# Mutating a minibinder against an HxlR-type helix-turn-helix protein

Target, an HTH hxlR-type domain-containing protein from Actinomycetota: MAEAPKIEWCPAIASLQKVVGGKWKIEILFYVALAEVRHFGQLKRCLHGVSDSTLSKQLRELVADDFLERVDYGEVPPRVEYRLTRRGESFKPLIQAMWDWSEAEFEFSRAEAAQMRAARDELGIPQVR

Starting binder, 63 residues: GYEEALYELLMKAGSKAEKRRIVKEYIDGGDFDEMVPIIKRLIPKVKSPDAREVLKTILAEVQ

Backbone model:
């Protein structure tokens, strides 16, 4: 038998993994938190390859985990927004750090790099390069 | 609510393209989990074959 591990289980990291471990969760949080995207159709257009049913499920789970709130304005045609909760707002610096880290560590095409620079300029978020 | 408003707009719209745009507007701006049941309920209620076809087509696309 191998030596007993010093840390057998970490509930803090496990809890975070359960919440943000879904295929689209980090990207959803990115667009809502940093790009001010609020509507289902807007998110669908940003998340290449996601199905409507998968997106609705991911949104429902983020609402259940108190990262997003669903706001129905009761208008016709419908105006339903997905917004950060207080918990979601507190996670925003981590989303920013993930973006910065990914730009530093991964290789991107010239077109992709230009797209990321333009996005930061539009959002008023400092360039990392 | 949304079901009654959508019904009225679908009966007024003159083309399949316009009907499709209206249904997509409701899905895109609304809550997908609420809109699917509304679309399903409207299929037997609409009196226009074009409206019924649009609703069925969109429902198949989003499933």
């Amino acid at each position: 038998m191998a030596e007993a591990p010093k840390i057998e289980w970490c509930p803090a990291i496990a809890s975070l993994q359960k919440v943000v471990g879904g295929k689209w969760k980090i990207e959803i949080l990115f667009y809502v938190a940093l790009a001010e995207v609020r509507h289902f159709g807007q998110l669908k257009r940003c998340l290449h390859g996601v199905s409507d049913s998968t997106l609705s499920k991911q949104l429902r789970e983020l609402v259940a985990d108190d990262f997003l709130e669903r706001v129905d304005y009761g208008e016709v045609p419908p105006r339903v927004e997905y917004r950060l909760t207080r918990r979601g707002e507190s996670f925003k610096p981590l989303i920013q750090a993930m973006w910065d880290w990914s730009e530093a560590e991964f290789e991107f095409s010239r077109a992709e790099a230009a797209q990321m620079r333009a996005a930061r300029d539009e959002l008023g978020i400092p360039q990392v390069r | 609510g949304y079901e009654e408003a959508l019904y009225e707009l679908l009966m007024k719209a003159g083309s399949k393209a316009e009907k499709r745009r209206i249904v997509k507007e409701y899905i895109d701006g609304g809550d997908f989990d609420e809109m699917v049941p509304i679309i399903k309920r409207l299929i037997p209620k609409v009196k226009s074959p074009d409206a019924r076809e649009v609703l069925k087509t969109i429902l198949a696309e989003v499933q």

The target site combines helical residues (F40, G41, R45, D52, S53, S56, R60), strand residues (R70, D72, V80, Y82), and loops bearing H39 and E75 to R79. All structures and outcomes here are computed predictions; none comes from an experiment.

Each design mutates the baseline, meaning the best binder so far.

## I27V/E34D/V62H

How does the starting binder respond to I27V/E34D/V62H?

The combination is predicted to be strongly deleterious. Originally, binder I27 rests on target F40, E34 pairs with target R70, and V62 touches target D52. The mutant cannot be placed reliably, so the cause is unresolved.

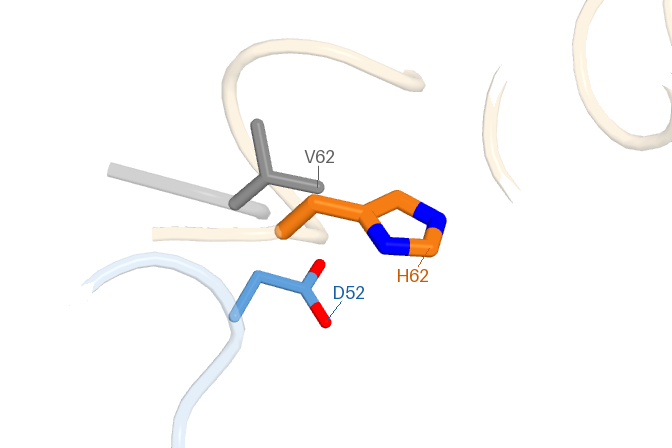
V62H beside target D52, with the old side chain gray, the new one orange and target residues blue. Only one of the repeated predictions is pictured each time, with dashes for its possible hydrogen bonds; the description keeps to bonds found in a majority of the models.

## G29S

What does G29S do in helix 2?

It is predicted to be neutral, and the baseline stands. Serine keeps the backbone hydrogen bond with target V80 and adds a bond to the backbone of target P78. There appears to be room for a side chain, though this one earns nothing.

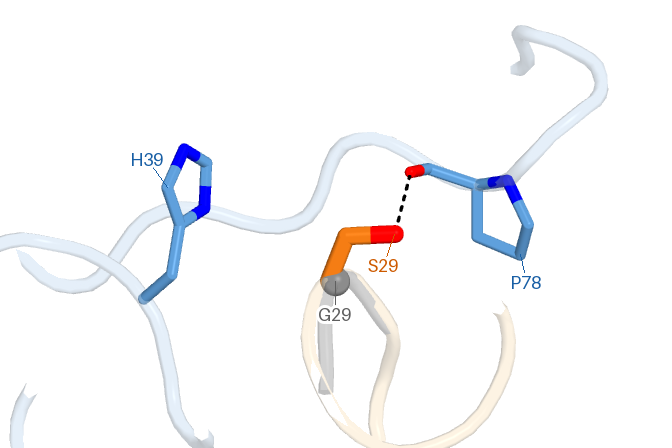
G29S with target H39 and P78.

## Y26F

Does removing a hydroxyl through Y26F matter?

The mutation is predicted to be beneficial and enters the baseline. Either ring lies against target P77 and P78, and these nonpolar prolines may prefer the less polar phenylalanine. Binder Y2 also leaves target V76 to lean on target D72.

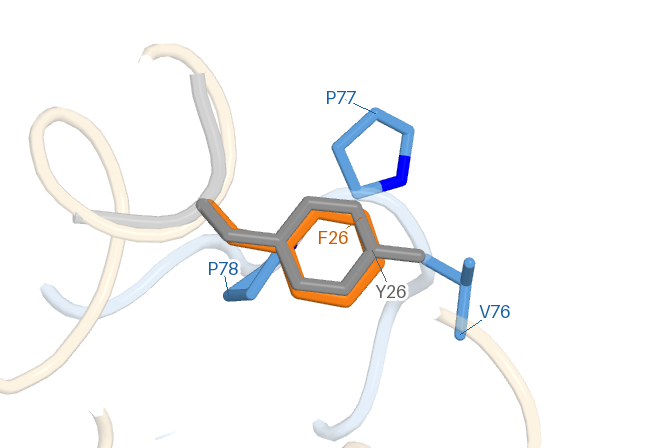
Y26F with target V76, P77 and P78.

## D28E

What follows from lengthening an acid in helix 2 with D28E?

The predicted effect is neutral, so D28 stays. Both acids form a salt bridge with target R45 and a backbone hydrogen bond with target G41, suggesting that either length serves.

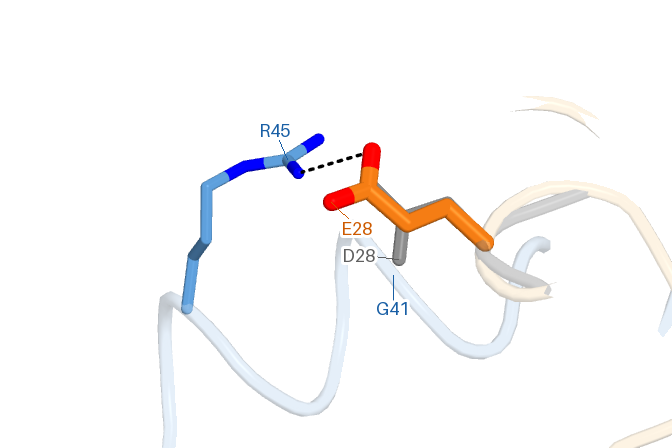
D28E with target G41 and R45.

## F26L/G29R/F32Q

How does F26L/G29R/F32Q fare?

It is predicted to be highly deleterious, with no dependable bound structure. The binder gives up the F26 ring on target P77 and P78, and the helix 3 ring of F32 on target F40, D52 and S56. Lost packing is plausible, but G29R could also contribute.

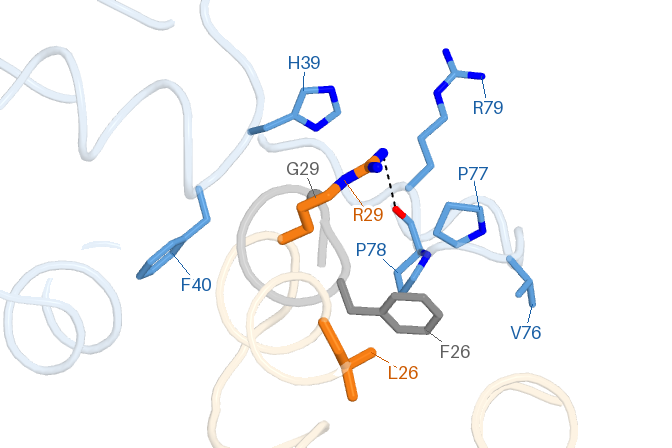
G29R and F26L near target H39, F40 and V76 to R79.

## L9V/F32R/D33L

What happens with L9V/F32R/D33L?

This design is predicted to be strongly deleterious, and its placement is uncertain. In the baseline, L9 only grazes target V76, whereas D33 hydrogen-bonds to target S56 and pairs with target R60. A leucine side chain can do neither, although its effect is inseparable from the other mutations.

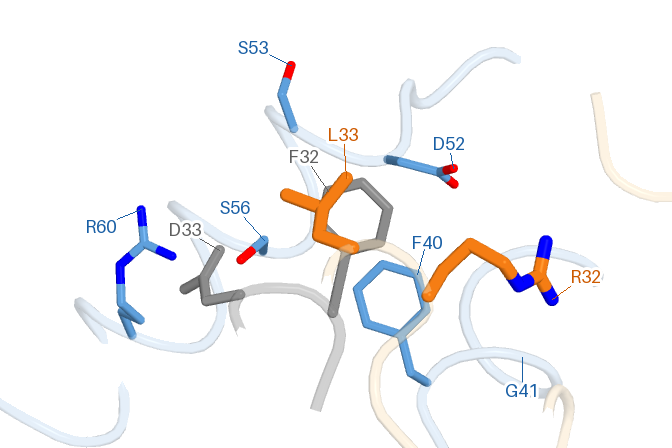
F32R and D33L near target F40, D52, S56 and R60.

## Y2F/F32R/D33E

And Y2F/F32R/D33E, which keeps an acid at position 33?

Again the prediction is strongly deleterious. Binder E33 retains the bridge to target R60 but loses the hydrogen bond to target S56, and F2 cannot bond to target D72. Binder R32 pairs with target D52 while approaching target K44, whose positive charge may repel it.

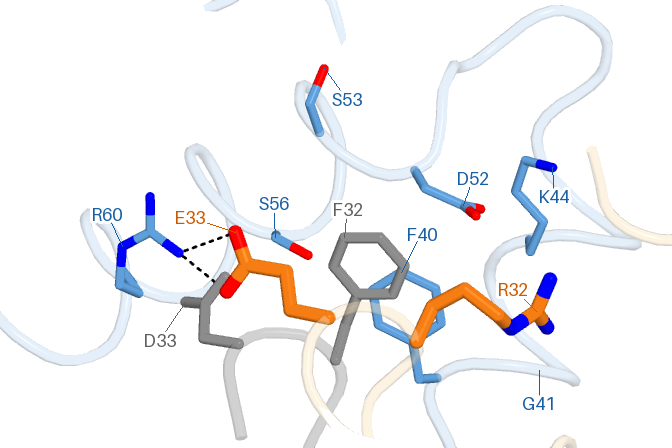
F32R and D33E near target F40, K44, D52, S56 and R60.

## Y2F/E61D/V62M

What comes of changing both ends with Y2F/E61D/V62M?

A large deleterious effect is predicted. Binder F2 trades the hydrogen bond to target D72 for contact with target V76. In helix 4, M62 leaves target D52 and merely brushes target S53, while position 61 has no lasting contact. Either loss might matter.

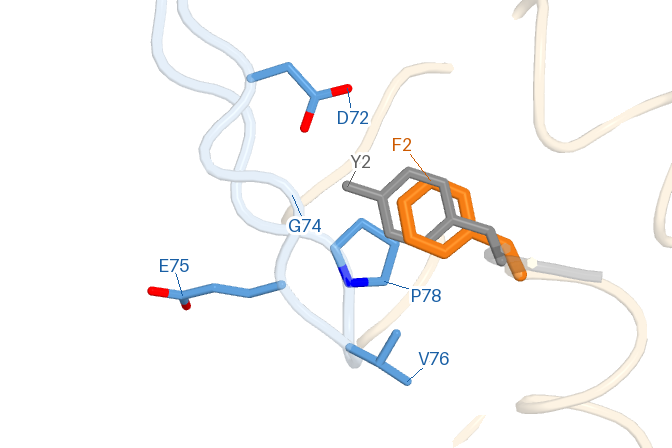
Y2F near target D72, V76 and P78.

## D28E/G30A/E34G

How does D28E/G30A/E34G compare with the baseline?

It is predicted to be severely deleterious. Binder A30, in a loop, presses on target P78, G34 forfeits the bridge to target R70, and F32 and D33 lose contacts with target S56. Since D28E alone is neutral, suspicion falls on removing a flexible loop glycine or putting a glycine into helix 3.

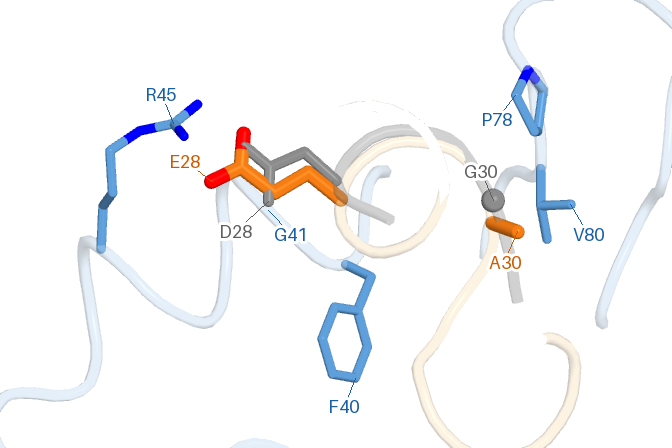
D28E and G30A with target F40, G41, R45, P78 and V80.

## Y2E/F26W/G30P

What is the effect of Y2E/F26W/G30P?

The set is predicted to be strongly deleterious and yields no trustworthy complex. Glutamate replaces a tyrosine bonded to target D72, inviting repulsion, and proline may distort the binder loop near target P78 and V80. The tryptophan's role cannot be read here.

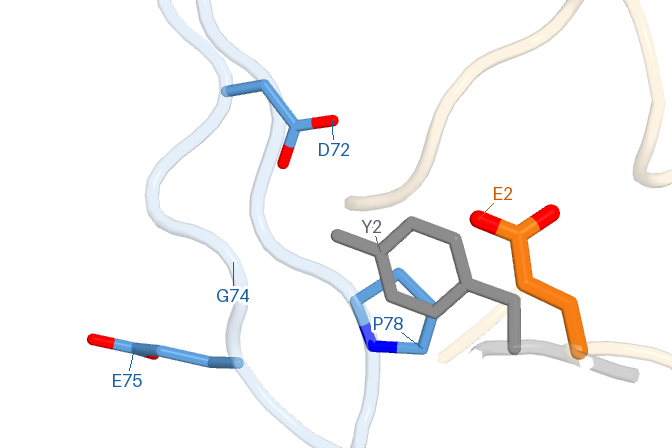
Y2E near target D72, E75 and P78.

## Y2L/F26W/G29Y

What about Y2L/F26W/G29Y?

This combination is predicted to be beneficial and becomes the baseline. Binder L2 sits against target V76 and P78, W26 spans target V76 to P78, and Y29 reaches target H39 while keeping its backbone bond to target V80. Broader nonpolar coverage may outweigh the contacts lost by binder A5 and E25, though no single mutation can be credited. The hydrogen bond to target D72 is evidently dispensable in this setting.

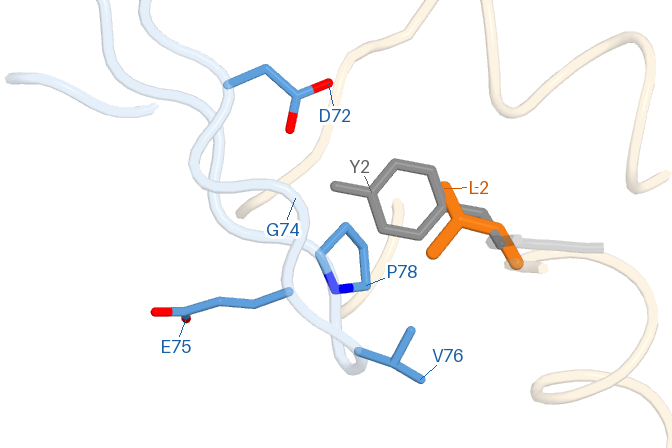
Y2L near target D72, V76 and P78.

## W26I

What does the smaller, branched side chain of W26I do?

It is predicted to be deleterious, so W26 remains. Isoleucine keeps target P78 but loses target V76 and P77, and binder L2 slips off P78. Binder A5 and L9 gain contacts with this loop, apparently without replacing the broad ring.

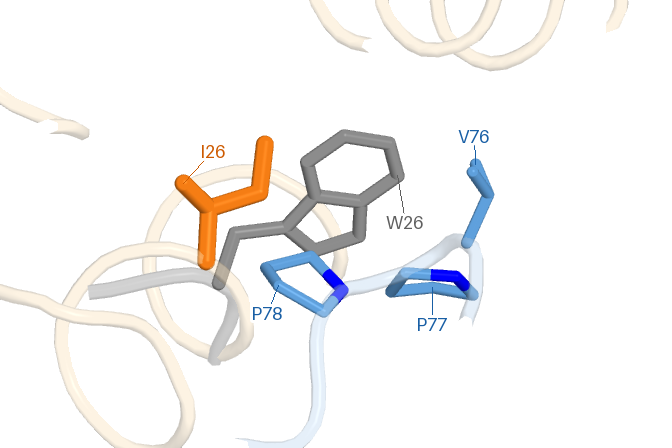
W26I with target V76, P77 and P78.

## D31E

Does length matter for the binder's loop acid in D31E?

The mutation is predicted to be strongly deleterious. Glutamate lies against target R70 and V80, but the salt bridge with R70 disappears. The shorter aspartate probably positions its charge better.

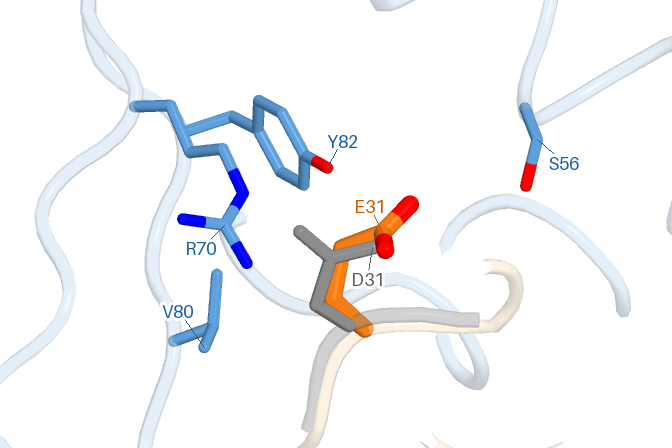
D31E with target S56, R70, V80 and Y82.

## K19M/K24Q/P37R

How does K19M/K24Q/P37R, in helices 2 and 3, perform?

Predicted to be beneficial, it becomes the baseline. None of these positions steadily touches the target before or after, and binder E34 even loses its bridge to target R70, so contacts do not explain the gain. Replacing a helical proline might steady the fold, but that is not tested alone.

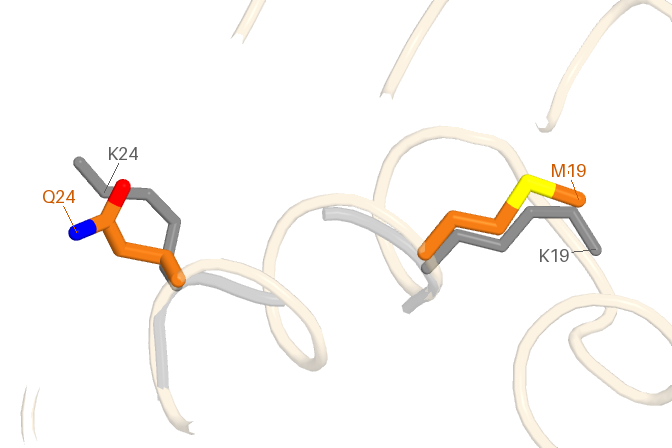
K19M and K24Q, with no target residue near enough to draw.

## W26F/F32R/V62L

What results from W26F/F32R/V62L?

The net effect is predicted to be neutral, leaving the baseline unchanged. Binder F26 loses target V76, which binder A5 picks up. R32 keeps the phenylalanine's partners and adds target S53, while L62 stays on target D52 and gains a backbone bond with S53. Arginine at position 32 is therefore tolerable in some company, though gains and losses may be cancelling.

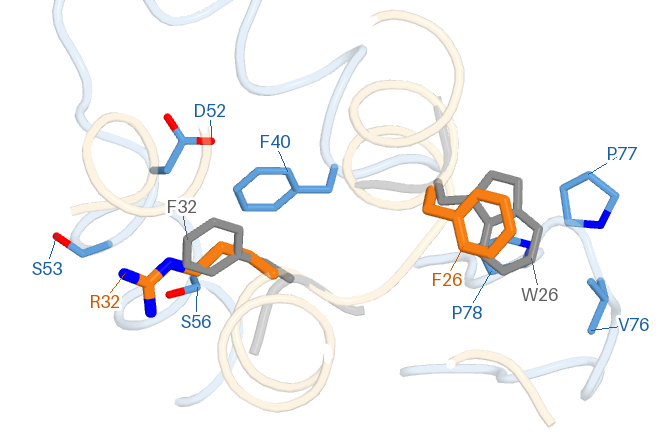
F32R and W26F with target F40, D52, S53, S56 and V76 to P78.

## W26Q/D28T/D31W

Where does W26Q/D28T/D31W lead?

It is predicted to be highly deleterious. Binder Q26 touches only target P78. T28 preserves the backbone bonds to target F40 and G41 but loses the bridge to target R45, and W31 rests on target R70 and V80 without a charge to offer. The losses at 26 and 31 echo W26I and D31E.

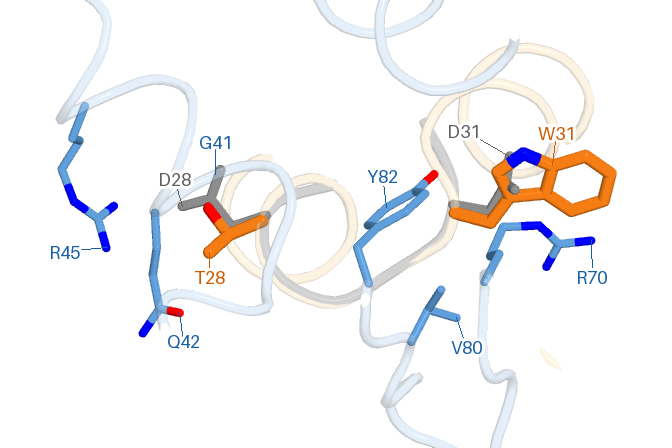
D28T and D31W near target G41, R45, R70 and V80.

## Y2L/K19M/K24Q/Y26W/G29Y/P37R

Together, these retained mutations are predicted to be strongly beneficial relative to the start.

The best design overall: GLEEALYELLMKAGSKAEMRRIVQEWIDYGDFDEMVRIIKRLIPKVKSPDAREVLKTILAEVQ

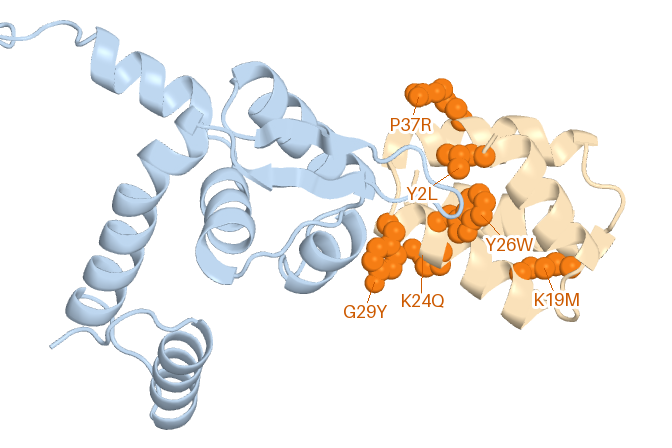
The final complex, with the target pale blue, the binder pale orange and mutated side chains as orange spheres.

## What this target wants

The predictions favor nonpolar cover for the target's V76 to P78 loop, with an aromatic ring at binder position 26. The best version combines W26 with L2, plus Y29 against target H39.

They also favor acids facing the target's arginines: aspartate specifically at binder 31 for R70, either acid at 28 for R45, and, on weaker evidence, aspartate at 33 for R60. The binder backbone at 28 and 29 bonds to target F40, G41 and V80. Binder I27 and F32 cover target F40, and V62 meets target D52, although 32 and 62 allow some variation.

The predictions discourage a smaller, nonaromatic residue at binder 26 and a longer one at 31. Replacing binder G30 or putting an acid at position 2 also looks risky, though these appear only in combinations.